Antibody changes at the surface of FrhD

A loop tryptophan, touched by both chains of the starting antibody Fv, marks this site on coenzyme F420 hydrogenase subunit delta (FrhD) from Methanocaldococcus jannaschii.

Target: MNETMKAEIESQDDELFDLTPSYLKKEIMVLACGNILFADDGFSVHVIEKLNKILTDKEKQKIALVDAGAGAPQQVLTLIDENSKTKKIIVVDVIDWGIKPGEIKIIEKDELPNPKYHRLDSHDWPLAPLLREVAEKYNIEVKVVGCQAKYISEPDVYIGLSEEVEKAVDKAVEIILRELRGD

Starting Fv: VH: QVQLVQSGAEVKKPGASVKVSCKASGYTFTGYYMNWVRQAPGQGLEWMGDINPNSGGTNYDEKFQGRVTMTRDTSISTAYMELSRLRSDDTAVYYCARGYYRFYSGYMDVWGQGTTVTVSS VL: DIQMTQSPSFLSASVGDRVTITCRASQGISSYLAWYQQKPEKAPKRLIYAASSLQSGVPSRFSGSGSGTEFTLTISSLQPEDFATYYCQQYNSYPYTFGQGTKLEIK

The predicted pose of the binder on its target:
Amino acid sequence: MNETMKAEIESQDDELFDLTPSYLKKEIMVLACGNILFADDGFSVHVIEKLNKILTDKEKQKIALVDAGAGAPQQVLTLIDENSKTKKIIVVDVIDWGIKPGEIKIIEKDELPNPKYHRLDSHDWPLAPLLREVAEKYNIEVKVVGCQAKYISEPDVYIGLSEEVEKAVDKAVEIILRELRGD
Amino acid sequence: QVQLVQSGAEVKKPGASVKVSCKASGYTFTGYYMNWVRQAPGQGLEWMGDINPNSGGTNYDEKFQGRVTMTRDTSISTAYMELSRLRSDDTAVYYCARGYYRFYSGYMDVWGQGTTVTVSS
Amino acid sequence: DIQMTQSPSFLSASVGDRVTITCRASQGISSYLAWYQQKPEKAPKRLIYAASSLQSGVPSRFSGSGSGTEFTLTISSLQPEDFATYYCQQYNSYPYTFGQGTKLEIK
Repeated sequence: MNETMKAEIESQDDELFDLTPSYLKKEIMVLACGNILFADDGFSVHVIEKLNKILTDKEKQKIALVDAGAGAPQQVLTLIDENSKTKKIIVVDVIDWGIKPGEIKIIEKDELPNPKYHRLDSHDWPLAPLLREVAEKYNIEVKVVGCQAKYISEPDVYIGLSEEVEKAVDKAVEIILRELRGD
Repeated sequence: QVQLVQSGAEVKKPGASVKVSCKASGYTFTGYYMNWVRQAPGQGLEWMGDINPNSGGTNYDEKFQGRVTMTRDTSISTAYMELSRLRSDDTAVYYCARGYYRFYSGYMDVWGQGTTVTVSS
Repeated sequence: DIQMTQSPSFLSASVGDRVTITCRASQGISSYLAWYQQKPEKAPKRLIYAASSLQSGVPSRFSGSGSGTEFTLTISSLQPEDFATYYCQQYNSYPYTFGQGTKLEIK
């Protein structure tokens, strides 16, 4: 599963030398945030693994599944410009909203923080206000599919989701598929 | 256990500079913004700026732009705040406080103990 | 800059009272609001985040509510250890800003 997503990303290496990352040539980005090594922080990776198995090859021509866990998700967003093909971003992450573990909260563009002053080419912006600014500047649709974590093991390595968060993976996949197919 | 430990109290004259350190432990230092907040005697809390410890990039309140420099040393998990051209109204307790850089978890969930800086002629 | 205005600035109440402190933002901040308790000579301690979420280890007599521009911190049954100054703080937009504080004194 991880091999398939890595192979898809790596098979587009010639586009990286083209100065335009391959994920910016597709209309829809599913951006997975978090680290599979830290218990529930791996939620998003499990979600995009299932999406990768469910999406057809035709759908994958329009949808980029991006794992930003080892890289900085801000770096992914700061490369978006007026020449990018991106029209929709679905962010998948764990959240800390103080709701029940495993509960999913959808955050829309206008619910994201709106910083007063910032530069789009800065890697220093917090992720949420950066996402809003990029989306507003380039008229990109945004949804954040957030799952309340129960346990994040960082800095200790623990691979595996809590029961509540594991159950939420299928619900998140269903929500995302409706967004991808029912627009 | 997440902990932020700051350097000790300082007495400075107007026009001098002060550099306060904040050593972090119990978490991945580069994964969280570090904030600096000050509090003048008998006054409220005032946000000064933050630093992304991973990149070293900073965001300053306009009121301190040009006088404040925030840095970090990732090899010892330590953040620094330097304030120059000190005035008597810079007398305050200076705090570091950990922030979150992804989709919220609340801001400033762990605070240092504070560093008293006294500026007097 | 988003200005945060707390009301009241000072409050005197008895043990067991229900206490309410309000915080108003000059523009919408969604739910990006935290409440802090600060005792004399101590660093602030976060009580509430995301407007209504209780920090782990904080007693359940504390609660937060609101969204947009108006927010409330409630202590349902005041205890002697709740004597402190309380601050709201928005983290929606740079620069992050605090309310002026509410000093709570026990009669």

Antibody residues carry H: (heavy) or L: (light) and are numbered sequentially along each chain; target residues have no prefix. At the start, that tryptophan, Trp97, meets H:Tyr104, L:Tyr32 and L:Ala50. From CDR-H3, H:Arg102 forms salt bridges with Asp41 and Asp93, while H:Phe103 lies in a hydrophobic patch of Leu112, Leu127, Ala128 and Val144. All structures and binding effects here are computed, not measured.

1. Changing H:Gly99 to Ala and H:Tyr104 to Trp, both in CDR-H3, is predicted to weaken binding slightly. The indole gives up tyrosine's hydrogen bond to the Asp96 backbone, keeps Trp97, and reaches Ile95, Ile107 and Ala128. Neither residue at H:99 steadily touches the target, so any cost there may lie in loop conformation. The starting design remains the parent.

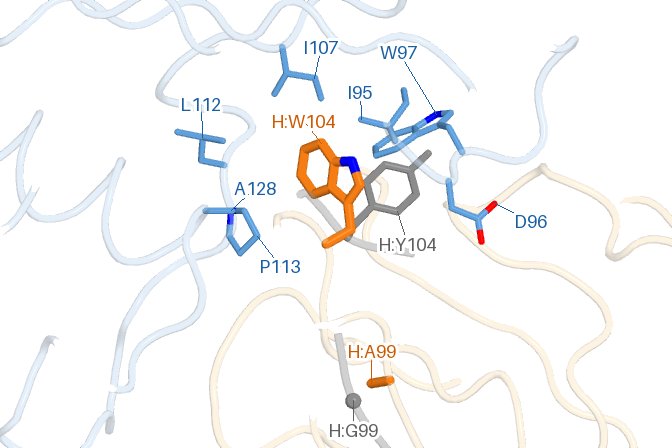
H:Tyr104 to Trp and H:Gly99 to Ala, with old side chains gray, new ones orange, and target residues including Ile95, Asp96 and Trp97 blue. Only one of the repeated predictions is pictured each time, with dashes for its possible hydrogen bonds; the text goes by what most predictions agree on, which may be fewer bonds.

2. With H:Asp50 to Trp, H:Asn59 to Tyr and H:Tyr104 to Trp, the variant scores below the parent. Both new CDR-H2 rings reach Trp125, where their predecessors made little contact, and H:Trp104 again covers Ile95, Trp97 and Ile107. Losing the hydrogen bond to Asp96, and that from the H:Thr28 backbone to Glu154, may outweigh this packing.

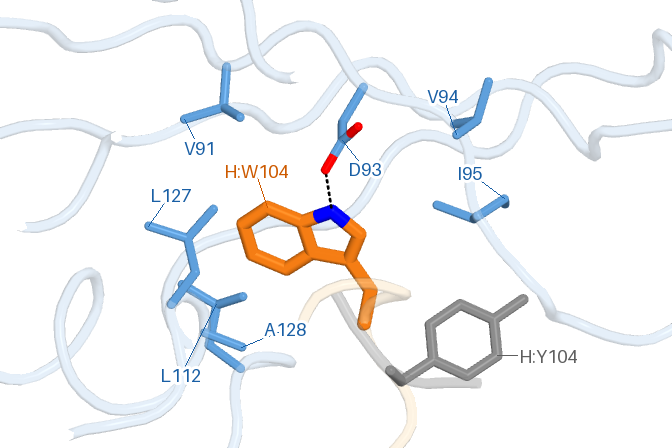
H:Tyr104 to Trp, shown with Ile95, Leu112 and Ala128.

3. Predicted affinity increases on changing H:Gly31 to Tyr and L:Ser93 to Thr. In CDR-H1, the tyrosine lies against Ala70 and Glu154, where glycine had no lasting contact. In CDR-L3, threonine preserves serine's hydrogen bond to the Asn114 backbone and adds contact with Lys116. Either could help, and both pass into the new parent.

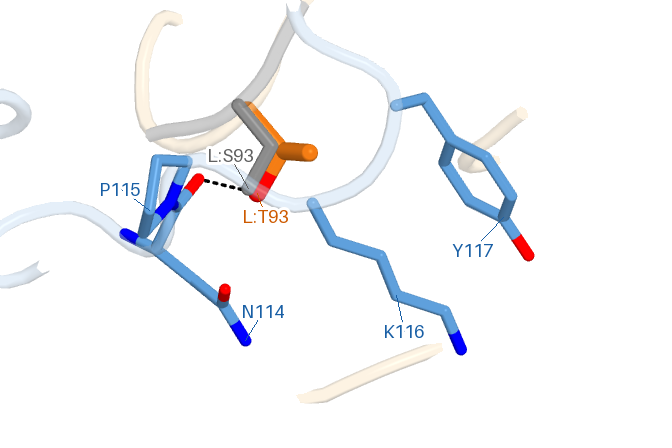
L:Ser93 to Thr beside Asn114 and Lys116.

4. The variant with H:Gly57 to Lys, L:Asn92 to Ile and L:Tyr94 to Asn is predicted to bind more weakly. The CDR-H2 lysine gains a salt bridge to Asp121, and the isoleucine meets Pro113. However, L:94 trades His118 and Pro126 for Pro115 and Lys116, the antibody shifts, and H:Tyr33 loses its bond to the Trp125 backbone. The rearrangement may cost more than the new contacts return.

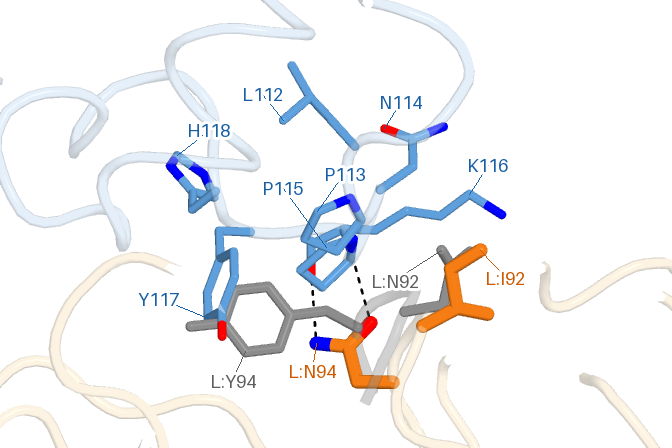
L:Tyr94 to Asn and L:Asn92 to Ile along the target from Leu112 to His118.

5. For L:Ala50 to Tyr with L:Asn92 to Leu, the predicted effect is negative. Leucine retains the backbone bond to Asn114 and adds Pro113. The CDR-L2 tyrosine touches Trp97 as alanine did, but L:Tyr32 loses its own contact there, suggesting that the larger ring crowds out a neighbour.

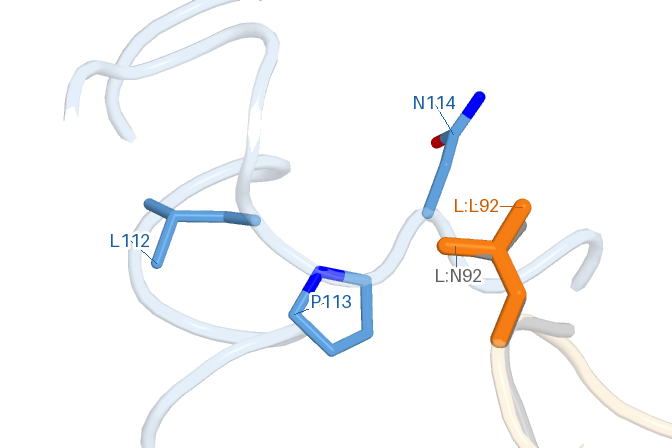
L:Asn92 to Leu near Pro113 and Asn114.

6. Changing H:Phe103 to Leu and H:Tyr104 to Trp, while returning H:Tyr31 to Gly and L:Thr93 to Ser, is predicted to strengthen binding. Where phenylalanine rested on Ala128 and Val144, leucine sits against Asp93 and Leu127 and makes a main-chain hydrogen bond with Ala128. The tryptophan extends beyond Trp97 to Ile95, Ile107, Pro113 and Ala128. Since the reversions surrender the side-chain contacts gained in variant 3, the CDR-H3 pair probably supplies the benefit, perhaps by seating the loop better. This becomes the parent.

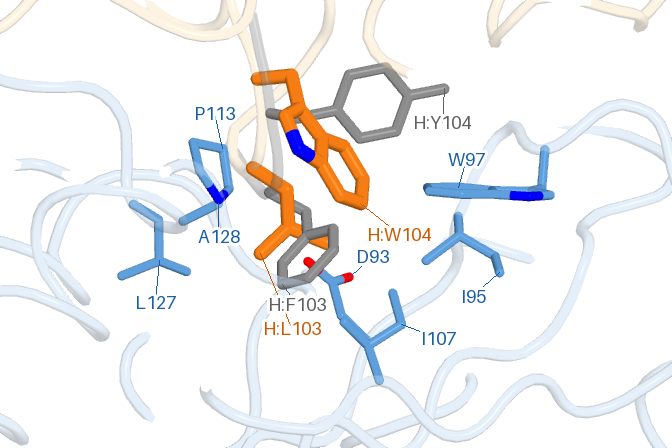
H:Phe103 to Leu and H:Tyr104 to Trp among Ile95, Trp97, Leu127 and Ala128.

7. Predicted affinity hardly moves with H:Leu103 to Trp and H:Trp104 to Phe. The indole at H:103 adds Val91, Leu131, Val144 and a hydrogen bond to Asp93, while the smaller ring at H:104 lets go of Ile95, Trp97 and Ile107. Gain and loss plausibly cancel, and the parent stays.

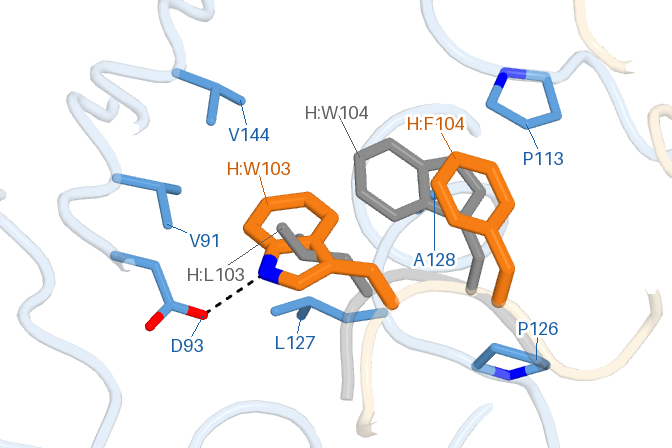
H:Leu103 to Trp and H:Trp104 to Phe with Val91, Asp93, Pro113 and Ala128.

8. Combining H:Asn54 to Arg with H:Leu103 to Ile probably decreases predicted affinity. In CDR-H2, arginine forfeits asparagine's hydrogen bond to the Gly71 backbone and finds no stable partner. Isoleucine touches Leu127 and Ala128 but lacks the main-chain bond, perhaps because it branches so near the backbone.

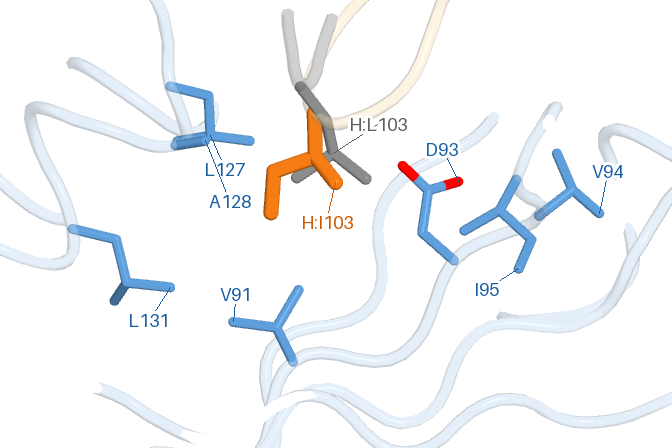
H:Leu103 to Ile near Asp93, Leu127 and Ala128.

9. Together, H:Tyr101 to Thr and H:Leu103 to Phe score below the parent. The CDR-H3 tyrosine leaned on Asp41 and hydrogen-bonded to it, whereas threonine seems too short to reach. Phenylalanine picks up Val91 and Val144 but drops the bond to Ala128, so either change could be responsible.

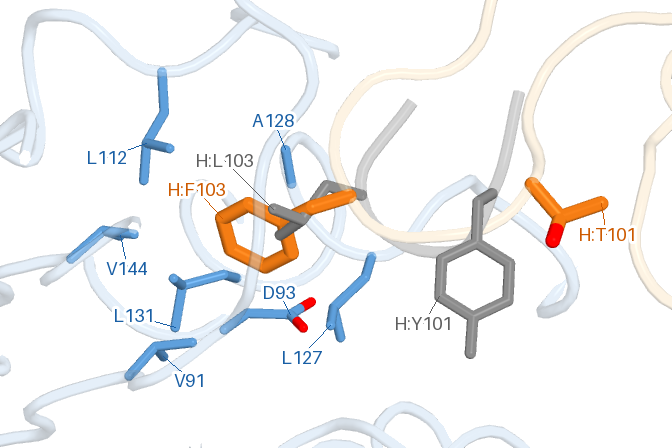
H:Leu103 to Phe and H:Tyr101 to Thr with Val91, Leu127, Ala128 and Val144.

10. Pairing H:Asn54 to Arg with H:Leu103 to Met leaves predicted binding about level. Arginine now rests against Gly71, without the hydrogen bond. Methionine keeps the main-chain bond to Ala128, adds another to Leu127, and reaches Val144. Only H:103 differs from variant 8, so an unbranched chain probably suits it better than isoleucine. Neither change is kept.

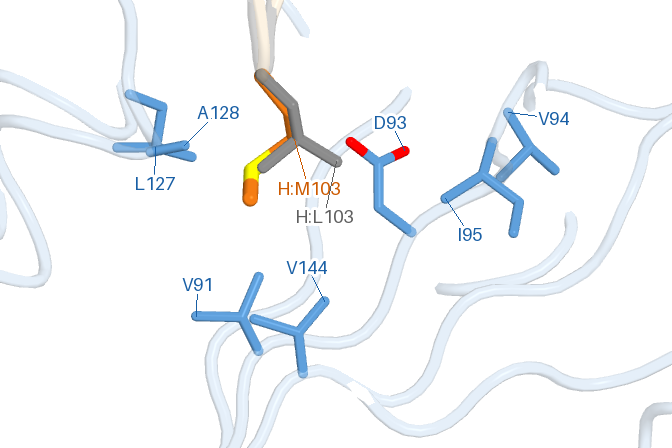
H:Leu103 to Met beside Leu127, Ala128 and Val144.

11. Binding is predicted to weaken with H:Gly99 to Ser and H:Leu103 to Phe. Serine, like glycine, makes no persistent contact. The phenyl ring touches more hydrophobic residues than leucine, including Leu112 and Leu131, yet the Ala128 bond disappears and H:Trp104 loses Ala128 too. Placement may matter more here than the extent of packing.

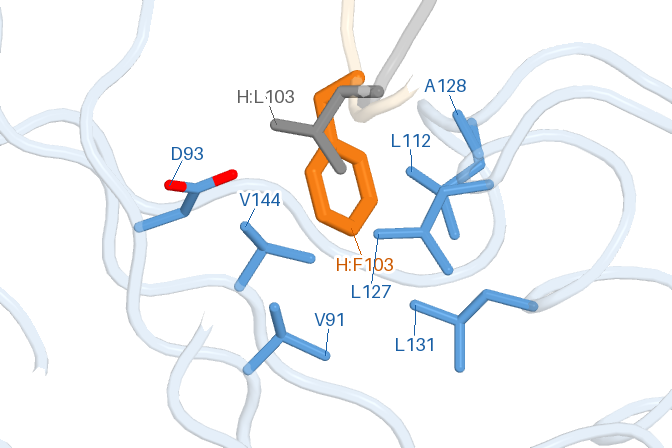
H:Leu103 to Phe among Leu112, Ala128, Leu131 and Val144.

12. With H:Gly31 to Tyr alone, the variant is predicted to bind more tightly. The ring settles against Phe38, Ala70 and Glu154, none of which glycine held, and likely helps by burying this loop surface. Here the gain belongs to a single change, which joins H:Leu103 and H:Trp104 in the parent.

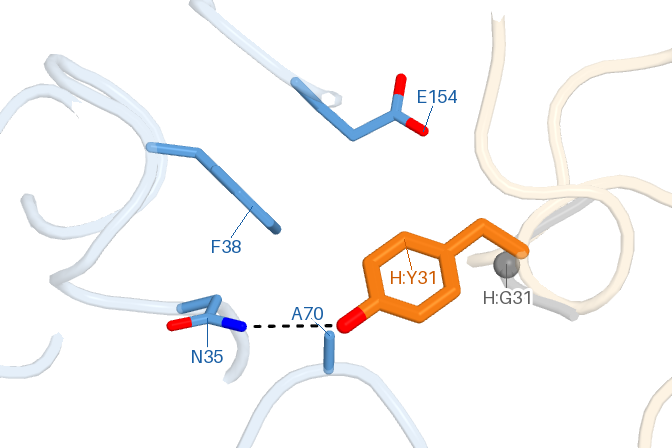
H:Gly31 to Tyr with Phe38, Ala70 and Glu154.

13. The predicted effect of H:Tyr31 to Gly, H:Tyr100 to Phe and H:Leu103 to Phe is negative. H:Phe100 finds Pro126, whereas the tyrosine only grazed Val94. That apparently cannot offset losing the packing at H:31 and the main-chain bonds from H:103 to Ala128 and H:Arg102 to Leu127.

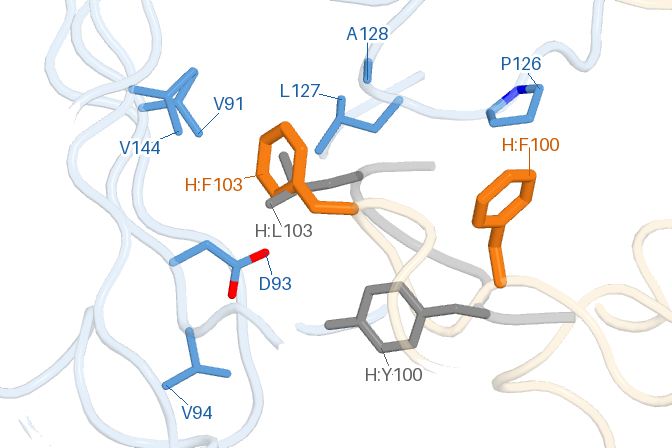
H:Leu103 to Phe and H:Tyr100 to Phe near Val94, Pro126, Leu127 and Ala128.

14. A variant carrying H:Tyr31 to Gly, H:Tyr100 to Thr and H:Leu103 to Phe scores far below the parent. Those same losses recur, threonine holds no target residue, and H:Arg102 also leaves Cys33. Only H:100 differs from variant 13, suggesting that a ring there helps support CDR-H3.

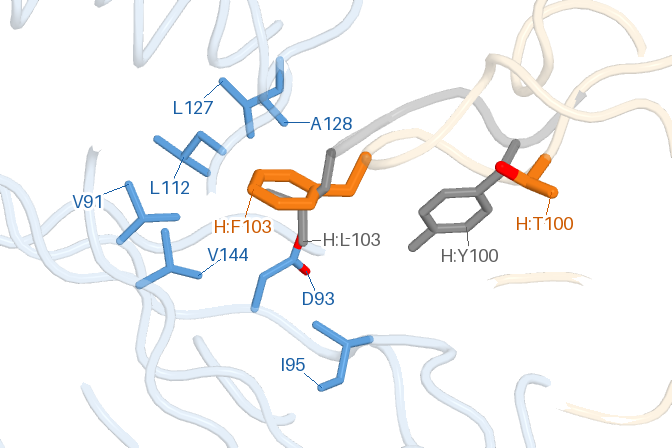
H:Leu103 to Phe and H:Tyr100 to Thr with Asp93, Leu127 and Ala128.

15. Changing H:Thr28 to Ile, H:Tyr33 to Trp and L:Ser93 to Thr has a roughly neutral predicted effect. In CDR-H1, isoleucine exchanges a side-chain hydrogen bond to Glu154 for contact with Phe38 and Pro155, and tryptophan replaces bonds to Asp124 and Trp125 with packing. L:Thr93 adds Tyr117 and His118. The trades appear to balance, and the parent stands.

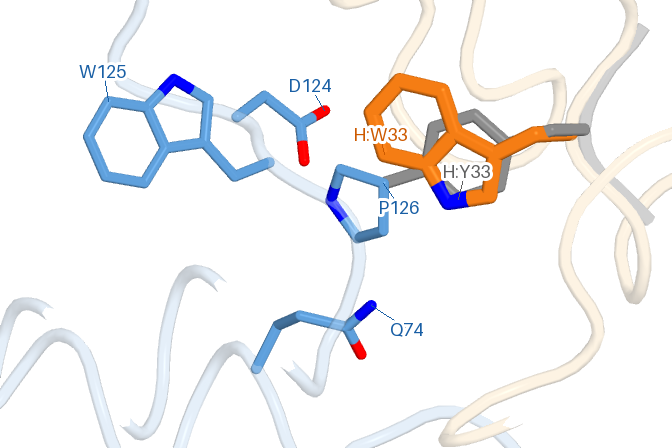
H:Tyr33 to Trp beside Asp124, Trp125 and Pro126.

The best design is variant 12, carrying H:Gly31 to Tyr, H:Phe103 to Leu and H:Tyr104 to Trp. It scores far above the start, and its interface is modelled with confidence.

Final Fv: VH: QVQLVQSGAEVKKPGASVKVSCKASGYTFTYYYMNWVRQAPGQGLEWMGDINPNSGGTNYDEKFQGRVTMTRDTSISTAYMELSRLRSDDTAVYYCARGYYRLWSGYMDVWGQGTTVTVSS VL: DIQMTQSPSFLSASVGDRVTITCRASQGISSYLAWYQQKPEKAPKRLIYAASSLQSGVPSRFSGSGSGTEFTLTISSLQPEDFATYYCQQYNSYPYTFGQGTKLEIK

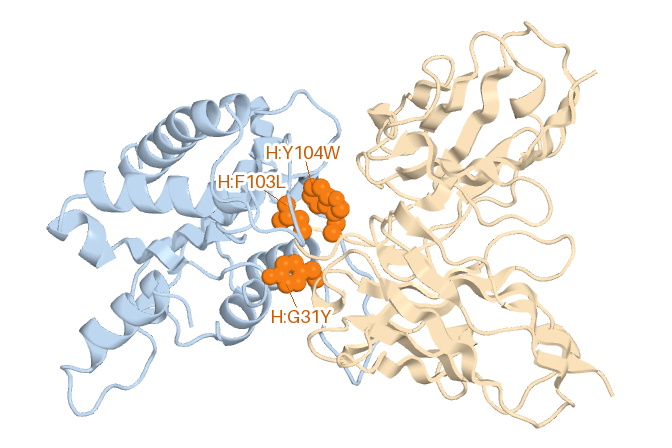
The final complex, with the target pale blue, the antibody pale orange and side chains that differ from the start as orange spheres.

The predictions favor a CDR-H3 that combines charge, backbone pairing and hydrophobic fit. H:Arg102, never varied, engages Asp41 and Asp93. Leucine at H:103, or possibly methionine, allows the main-chain bond to Ala128, while tryptophan at H:104, favored alongside that leucine, covers Ile95, Trp97 and Ile107. Around this core, tyrosine at H:31 has the clearest individual support, H:Tyr33 bonds to Asp124 and Trp125, and the light chain holds Trp97 and Asn114.

The predictions disfavor phenylalanine and probably isoleucine at H:103, as well as losing the ring at H:100. More tentatively, because these changes came in groups, they favor keeping glycine at H:99, a small residue at L:50, and tyrosines at H:101 and L:94. Extra bulk is best avoided where it displaces existing packing or backbone hydrogen bonds.